# Mutational analysis of a minibinder against a halobacterial output domain

The target was the halobacterial output domain-containing protein from Halobacteria.

Target sequence: MSELQVDLRAAFEDEGYDVDDVTVNRDQVRIVLLAEGESASDLEAVTYGVVDEDDVLTMNVTTESVDGQGLSTVVTFRHRG

Starting binder sequence: SEPTEEERREFREMIMRNYTANVKNIGREHTEEKVKEDFRILMESALEDGDIDEEDLAYLYRRFDELLAAKN

In silico complex, binder last:
């Protein structure tokens, strides 16, 4: 598990989110939260506490159906830094 | 170091998983314009950085276009 994965999981857990998964592949980041109806701006703020906003491309918060788990909130971005 | 073929496949699968969800949420959480622009930015930056090659690019755009067609 990369240092970025550890830092992102810790940041979201510290804010009280139930983190299902953090994946970093190349520069693409995907964070899966077991939560619905979350504010995109709140999740972006947690992320920007870990990574520099200037290093982030394609920041996106979306609702996703994850097999066997119902709906999740997913944060994705490309981190170039 | 060079990614393995499995790592390249996992990257492509991750992108398609993310953009399947993004396209499904067009009209609700996202605009079509934003989803298309984000995909273009991702493809250009990934190609520039060597995360994908031209074969990957062609594959990913084909899959993305299929998602958009199915949405409409």

All structures and effects on binding described here were computed, and none has been tested experimentally.

## 1. H30→Y

Predicted affinity fell with H30→Y, so the starting design remained the parent sequence. The binder's loop residue H30 had hydrogen-bonded to target N60 and T62 and rested against T62. The variant could not be placed reliably on the target; the larger tyrosine ring may have fitted this loop poorly.

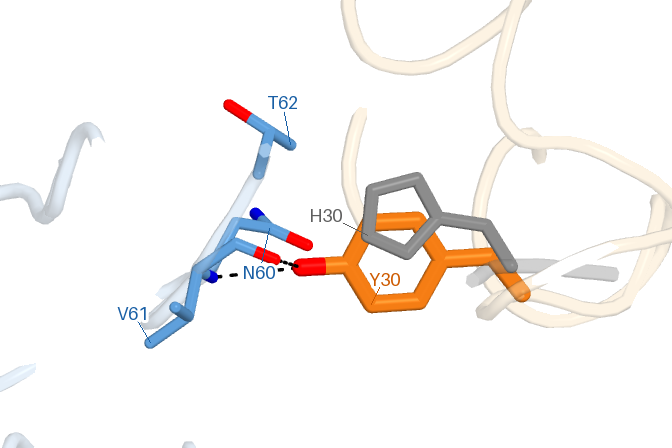
H30→Y is shown with the old side chain in gray, the new one in orange, and target N60, V61 and T62 in blue. Dashes in these pictures mark polar contacts in a single prediction; the discussion ignores those that don't recur across predictions.

## 2. N18→L + E29→Q + E48→L

The variant N18→L + E29→Q + E48→L ranked far lower and was discarded. In the parent sequence, N18 on helix 1 hydrogen-bonded to target R30, loop residue E29 hydrogen-bonded to target T63, and E48 on helix 2 formed a salt bridge with target R80. Leucine side chains can make neither kind of interaction, but no dependable complex emerged and the individual effects were not separable.

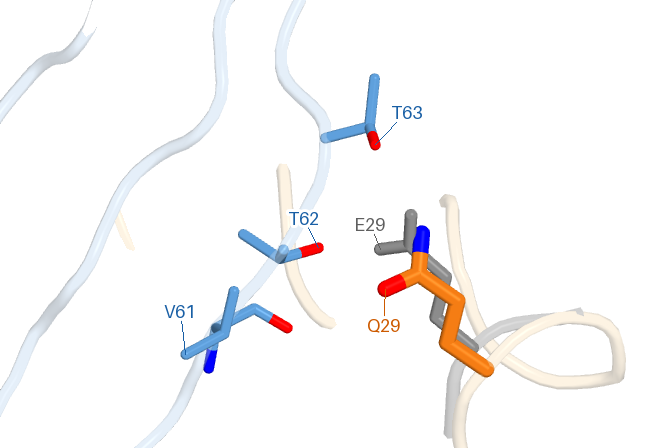
E29→Q is shown near target V61, T62 and T63, with the variant overlaid on the parent pose.

## 3. N25→D

N25→D was predicted to be deleterious and was not retained. Binder N25, on helix 1, had hydrogen-bonded to the backbone of target T63. Aspartate is similar in shape but is charged and lacks the amide donor, which may have suited this part of the strand less well. The variant's binding mode was uncertain.

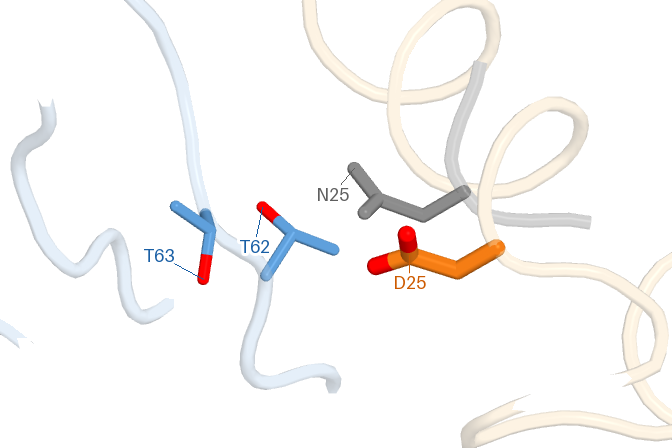
Binder N25→D is shown beside target T62 and T63.

## 4. P3→E + M14→F + D51→E

Together, P3→E + M14→F + D51→E were predicted to be roughly neutral, and the parent sequence was kept. In the binder's N-terminal loop, E3 replaced proline's packing against target R26 with a salt bridge. F14 on helix 1 covered much the same surface as methionine, including target T23, Q28 and R30. Loop residue E51 lost aspartate's salt bridges to target R26 and R78 and made a backbone hydrogen bond to R26, while binder K34 gained a hydrogen bond to target N60. Gains and losses may have cancelled.

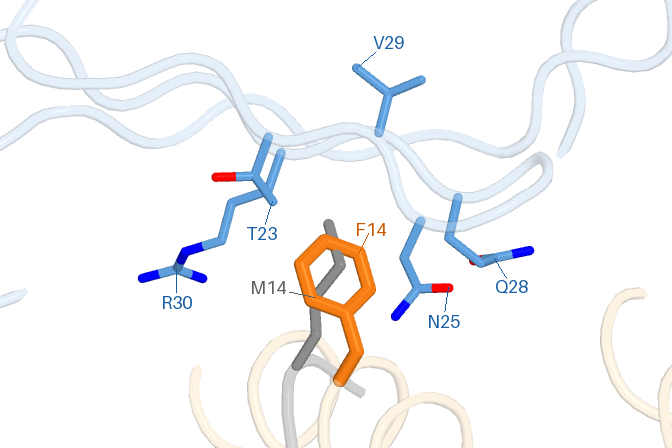
M14→F is shown among target T23, N25, Q28, V29 and R30.

## 5. D38→E + L42→K + S45→R

The helix 2 variant D38→E + L42→K + S45→R came out far behind in the prediction and was dropped. Binder D38 had lain against target T58, L42 had grazed target Q28, T58 and R78, and S45 had hydrogen-bonded to R78 and contacted target R80. No reliable pose was obtained. Two long, positive side chains beside these arginines plausibly caused both repulsion and crowding.

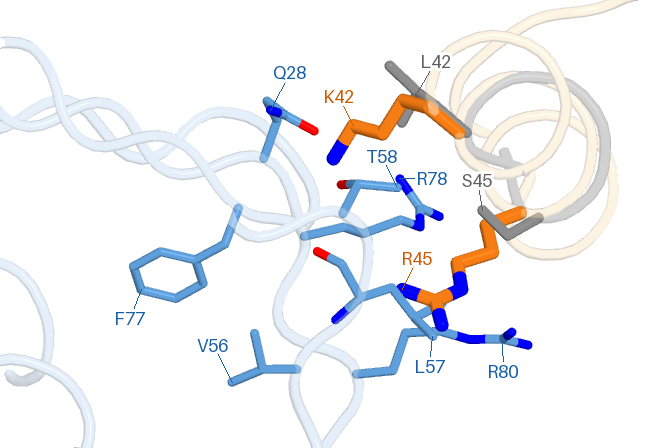
S45→R + L42→K are overlaid on the parent pose near target Q28, T58, R78 and R80.

## 6. E7→M + A46→L

E7→M + A46→L ranked lower and was not carried forward. Position 7 on helix 1 only skimmed target N25 with either side chain. On helix 2, leucine packed against target R78, which alanine had scarcely reached. However, binder D38 lost its contact with target T58, and binder E48 its salt bridge with target R80, possibly outweighing the added packing.

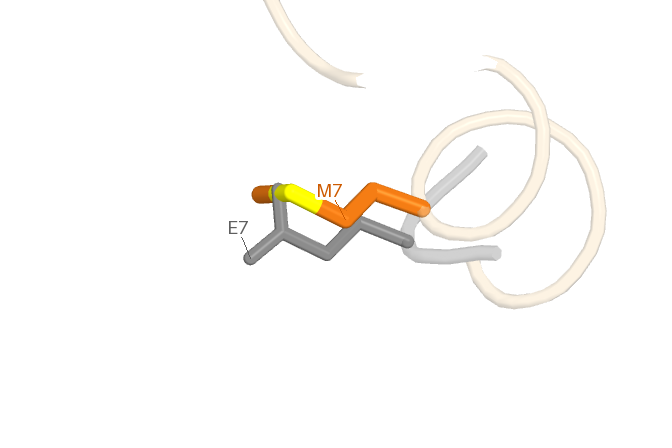
E7→M is shown with no target residue close enough to be drawn.

## 7. K34→R

With K34→R, predicted affinity fell sharply, and lysine was kept. K34 on binder helix 2 had made only marginal contact with target M59 and N60. Although arginine preserved the charge, the variant had no well-defined placement. The parent contacts did not explain so large an effect.

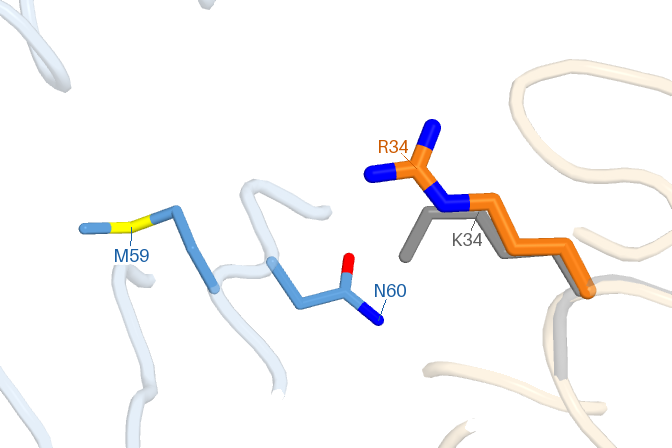
K34→R is superimposed on the parent pose beside target M59 and N60.

## 8. I15→R + H30→L

The pair I15→R + H30→L was predicted to be strongly deleterious and was rejected. Binder I15 on helix 1 had packed against target Q28, and H30 had hydrogen-bonded to target N60 and T62. Arginine at position 15 may have brought an unfavorable charge toward target R78, but the pose was unresolved and neither mutation was tested alone.

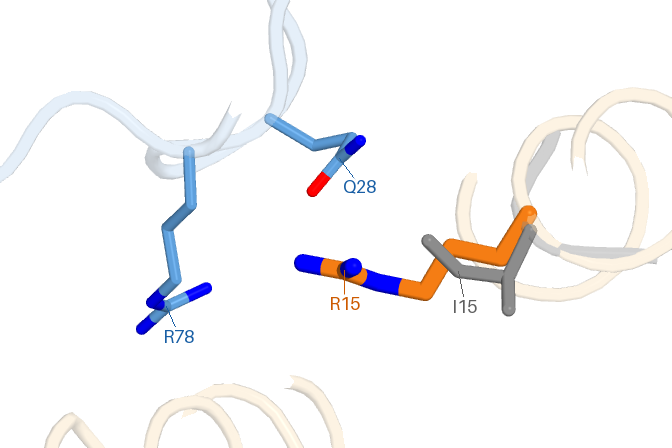
I15→R is overlaid on the parent pose with target Q28 and R78.

## 9. F11→D + N18→L + E48→Y

F11→D + N18→L + E48→Y came out behind in the prediction, leaving the parent sequence unchanged. The ring of F11 on helix 1 had spanned target N25, R26 and Q28, whereas aspartate made only a hydrogen bond to target N25. Binder L18 packed against target N60 and T76 but gave up the hydrogen bond to target R30. Y48 found no stable contact to replace the salt bridge with target R80, and binder D38 lost its packing against target T58. Any of these losses could have contributed.

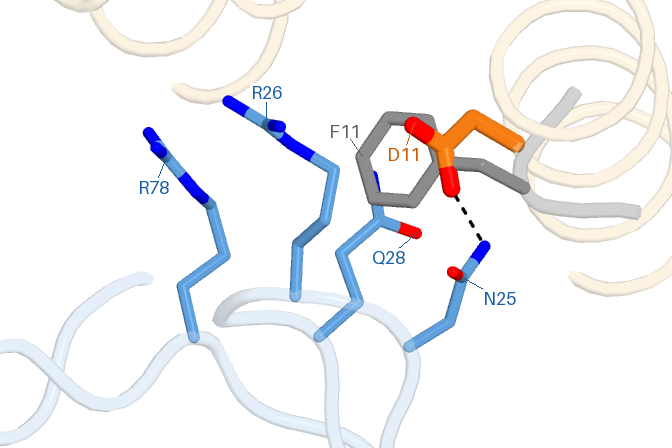
F11→D is shown with target N25, R26, Q28 and R78.

## 10. N22→M

Predicted affinity rose with N22→M, and this variant became the parent sequence. Asparagine at this helix 1 position had hardly reached target N60 and T62, whereas methionine packed against both. Binder K34 also gained a hydrogen bond to target N60. The longer, flexible, nonpolar side chain probably filled space between the helix and the target strand, where even polar residues offer carbon atoms for packing.

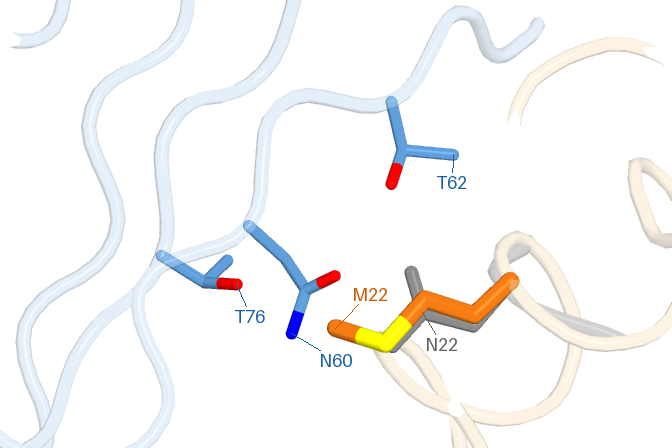
N22→M is shown with target N60, T62 and T76.

## 11. E10→A + N18→L + A21→L

Against the new parent sequence, E10→A + N18→L + A21→L ranked far lower and was discarded. On binder helix 1, E10 had lightly touched target N25, N18 had hydrogen-bonded to target R30, and A21 had sat against target E64. The modeled complex was unreliable. Loss of the N18 bond and the bulk of leucine at position 21 were both possible causes.

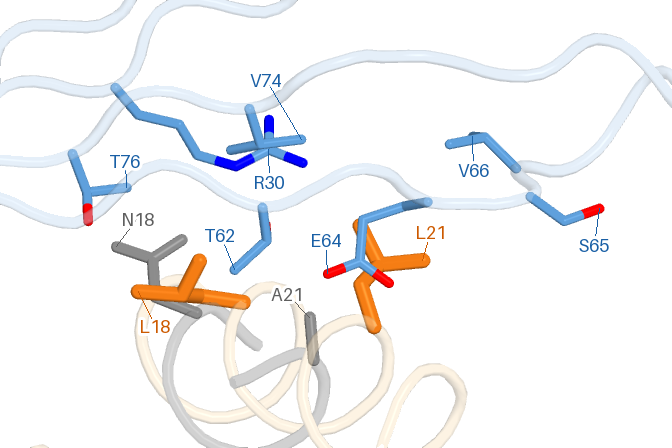
N18→L + A21→L are shown near target R30, T62, E64, V74 and T76.

## 12. E7→D + N18→M + E48→Q

E7→D + N18→M + E48→Q produced a large fall in predicted affinity and was not retained. Binder E7 and E48 had only glancing contacts in this parent sequence, with target N25 and R80 respectively, while N18 engaged target R30 and T76. The variant could not be positioned with confidence. Every variant replacing N18 had ranked lower, suggesting that its amide mattered, although each also carried other mutations.

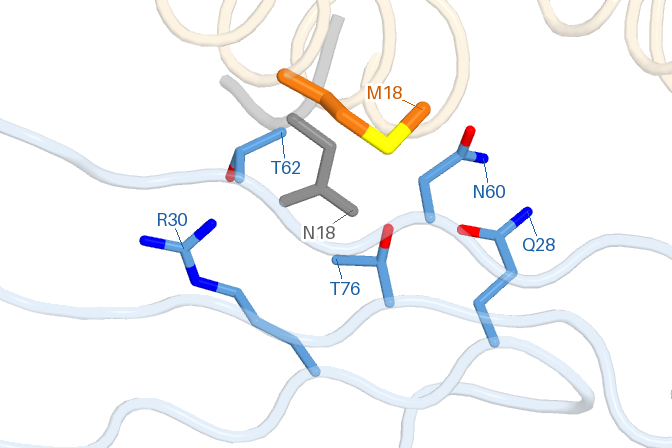
N18→M is shown among target Q28, R30, N60, T62 and T76.

## 13. R28→L + G50→W

The loop mutations R28→L + G50→W came out far behind in the prediction and were dropped. Binder R28 had just brushed target T63, as had G50 target R26. These slight contacts did not account for the result, and no credible pose was found. Tryptophan may have disturbed a loop conformation that relied on glycine's flexibility.

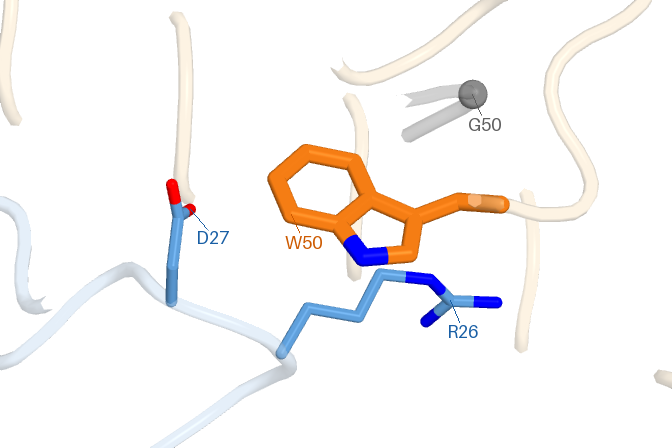
G50→W is shown beside target R26 and D27.

## 14. E7→I + F11→M + S45→V

The combination E7→I + F11→M + S45→V was predicted to be highly deleterious, so the parent sequence stood. Binder E7 had been peripheral, but F11 had covered target N25, R26 and Q28, and S45 had hydrogen-bonded to target R78. Removing the aromatic ring or the hydroxyl could have been costly, though the variant's placement was too uncertain to tell.

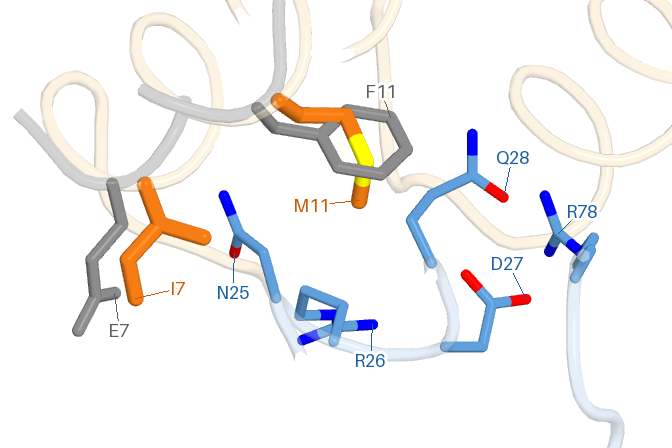
F11→M + E7→I are shown with target N25, R26, D27, Q28 and R78.

## 15. P3→L + D49→N

Predicted affinity fell steeply for P3→L + D49→N, which was rejected. Binder P3 had rested on target R26, and D49 on helix 2 had formed salt bridges with target R78 and R80 despite lying near the target's acidic D27. No trustworthy complex resulted. Attraction to the arginines may have been worth more than relief from D27, although an effect of P3→L could not be excluded.

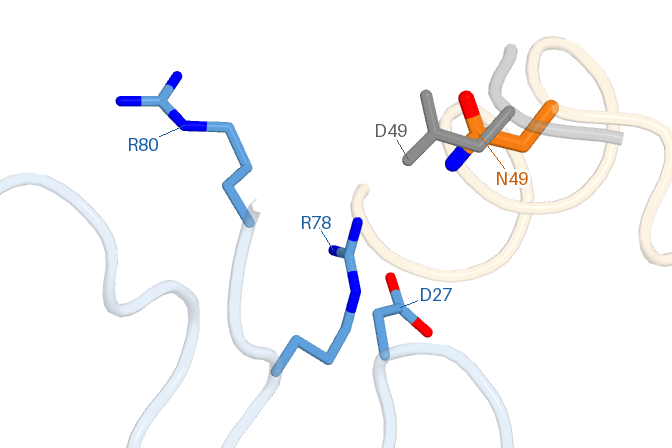
D49→N is shown with target D27, R78 and R80.

## 16. D38→N + A46→M + D51→E

D38→N + A46→M + D51→E was predicted to be beneficial and became the parent sequence, with M22 retained. Binder N38 still packed against target T58 and exchanged a hydrogen bond to target N60 for one to the T58 backbone. M46 reached farther than alanine and lay against target R78. E51 kept the salt bridge to R78, contacted target D27, and traded the salt bridge to target R26 for a backbone hydrogen bond.

Elsewhere on the binder, L42 gained packing against target T58 and S45 a backbone hydrogen bond to target R78, while K34 lost its bonds to target M59 and N60. Helix 2 may have settled more favorably as a whole. No single mutation could be credited, particularly as leucine at position 46 had also packed against R78 in the lower-ranked variant 6.

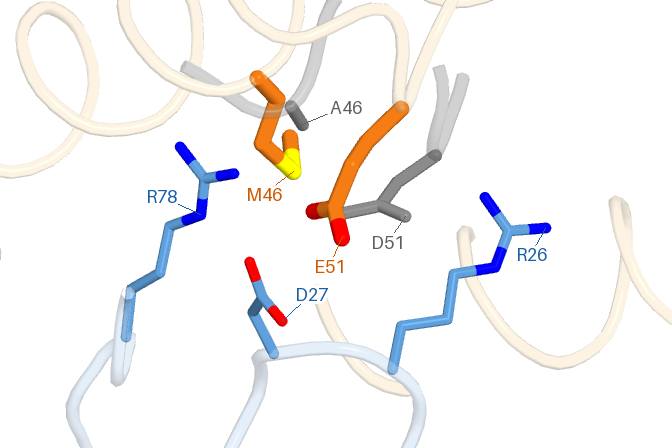
D51→E + A46→M are shown near target R26, D27 and R78.

## 17. A21→T + H30→P

The variant A21→T + H30→P came out ahead in the prediction and replaced the parent sequence. Whereas binder A21 had touched target E64, threonine hydrogen-bonded to target R30 and packed against target T62 and V74. Its hydroxyl and methyl groups appeared well matched to this partly polar, partly nonpolar patch.

Binder P30 made no lasting target contact, giving up histidine's hydrogen bond to T62, and neighboring E29 lost its interactions with target T63. Those loop contacts were evidently dispensable here. Binder I15 gained packing against target Q28, and E51 a salt bridge with target R26. Proline may also have stiffened the loop, but the two mutations were not assessed separately.

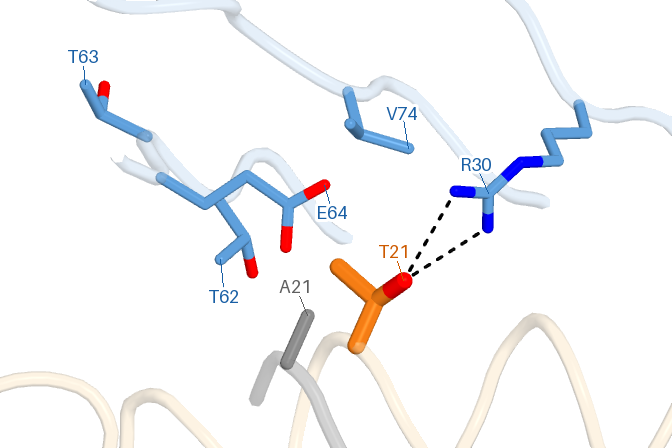
A21→T is shown among target R30, T62, T63, E64 and V74.

## 18. F11→Q + N38→S + E51→Q

F11→Q + N38→S + E51→Q ranked far lower than the updated parent sequence and was discarded. The mutations removed the ring lying over target N25, R26 and Q28, shortened the side chain contacting target T58, and neutralized the salt-bridge partner of R26. Without a reliable pose, their contributions remained unclear.

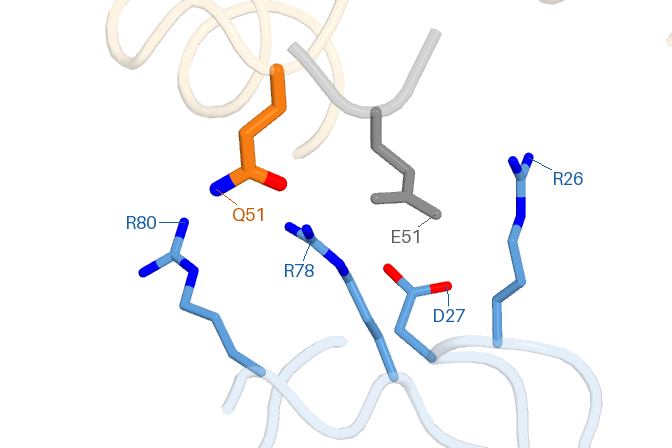
E51→Q is superimposed on the parent pose near target R26, D27, R78 and R80.

## 19. F11→K + E51→K

Predicted affinity fell greatly with F11→K + E51→K, and neither mutation was kept. Binder F11 and E51 had both engaged target R26, through packing and a salt bridge respectively. The variant had no convincing binding mode. The lysines probably sacrificed these interactions while adding positive charge beside an arginine-rich surface.

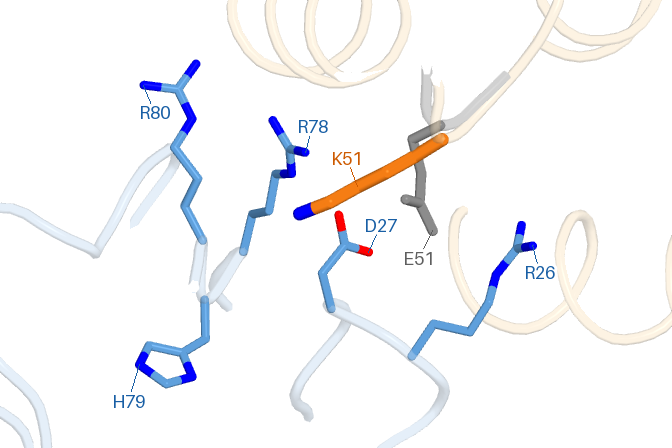
E51→K is overlaid on the parent pose with target R26, D27, R78, H79 and R80.

## Final design and target preferences

Variant 17 was the best design overall. It carried A21→T + N22→M + H30→P + D38→N + A46→M + D51→E, ranked far higher than the starting design, and had a confidently predicted interface.

Final binder sequence: SEPTEEERREFREMIMRNYTTMVKNIGREPTEEKVKENFRILMESMLEDGEIDEEDLAYLYRRFDELLAAKN

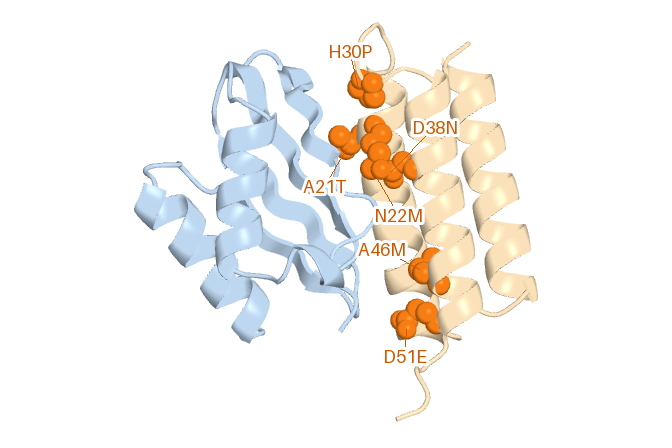
The final complex is shown with the target in pale blue, the binder in pale orange, and side chains that differ from the start as orange spheres.

Along binder helix 1, the predictions favored nonpolar packing interspersed with compact hydrogen-bonding residues. This meant an aromatic ring at position 11 over target N25, R26 and Q28, hydrophobic side chains at 14 and 15 near Q28, and asparagine at 18 and threonine at 21 facing target R30. Methionine at 22, against target N60, was the only improvement isolated by a single mutation.

Along helix 2 and the following loop, the favored arrangement placed binder N38, I41 and L42 against target T58, with a small hydroxyl side chain at 45 and methionine at 46 against target R78. Acidic residues at 49 and 51 complemented target R78, R80 and R26.

The predictions disfavored variants that put positive charge near these arginines, neutralized binder position 49 or 51, or replaced F11, N18 or S45, although this evidence came from combined mutations. The binder mutations H30→Y, N25→D and K34→R were each disfavored alone, so even conservative replacements could lower predicted affinity.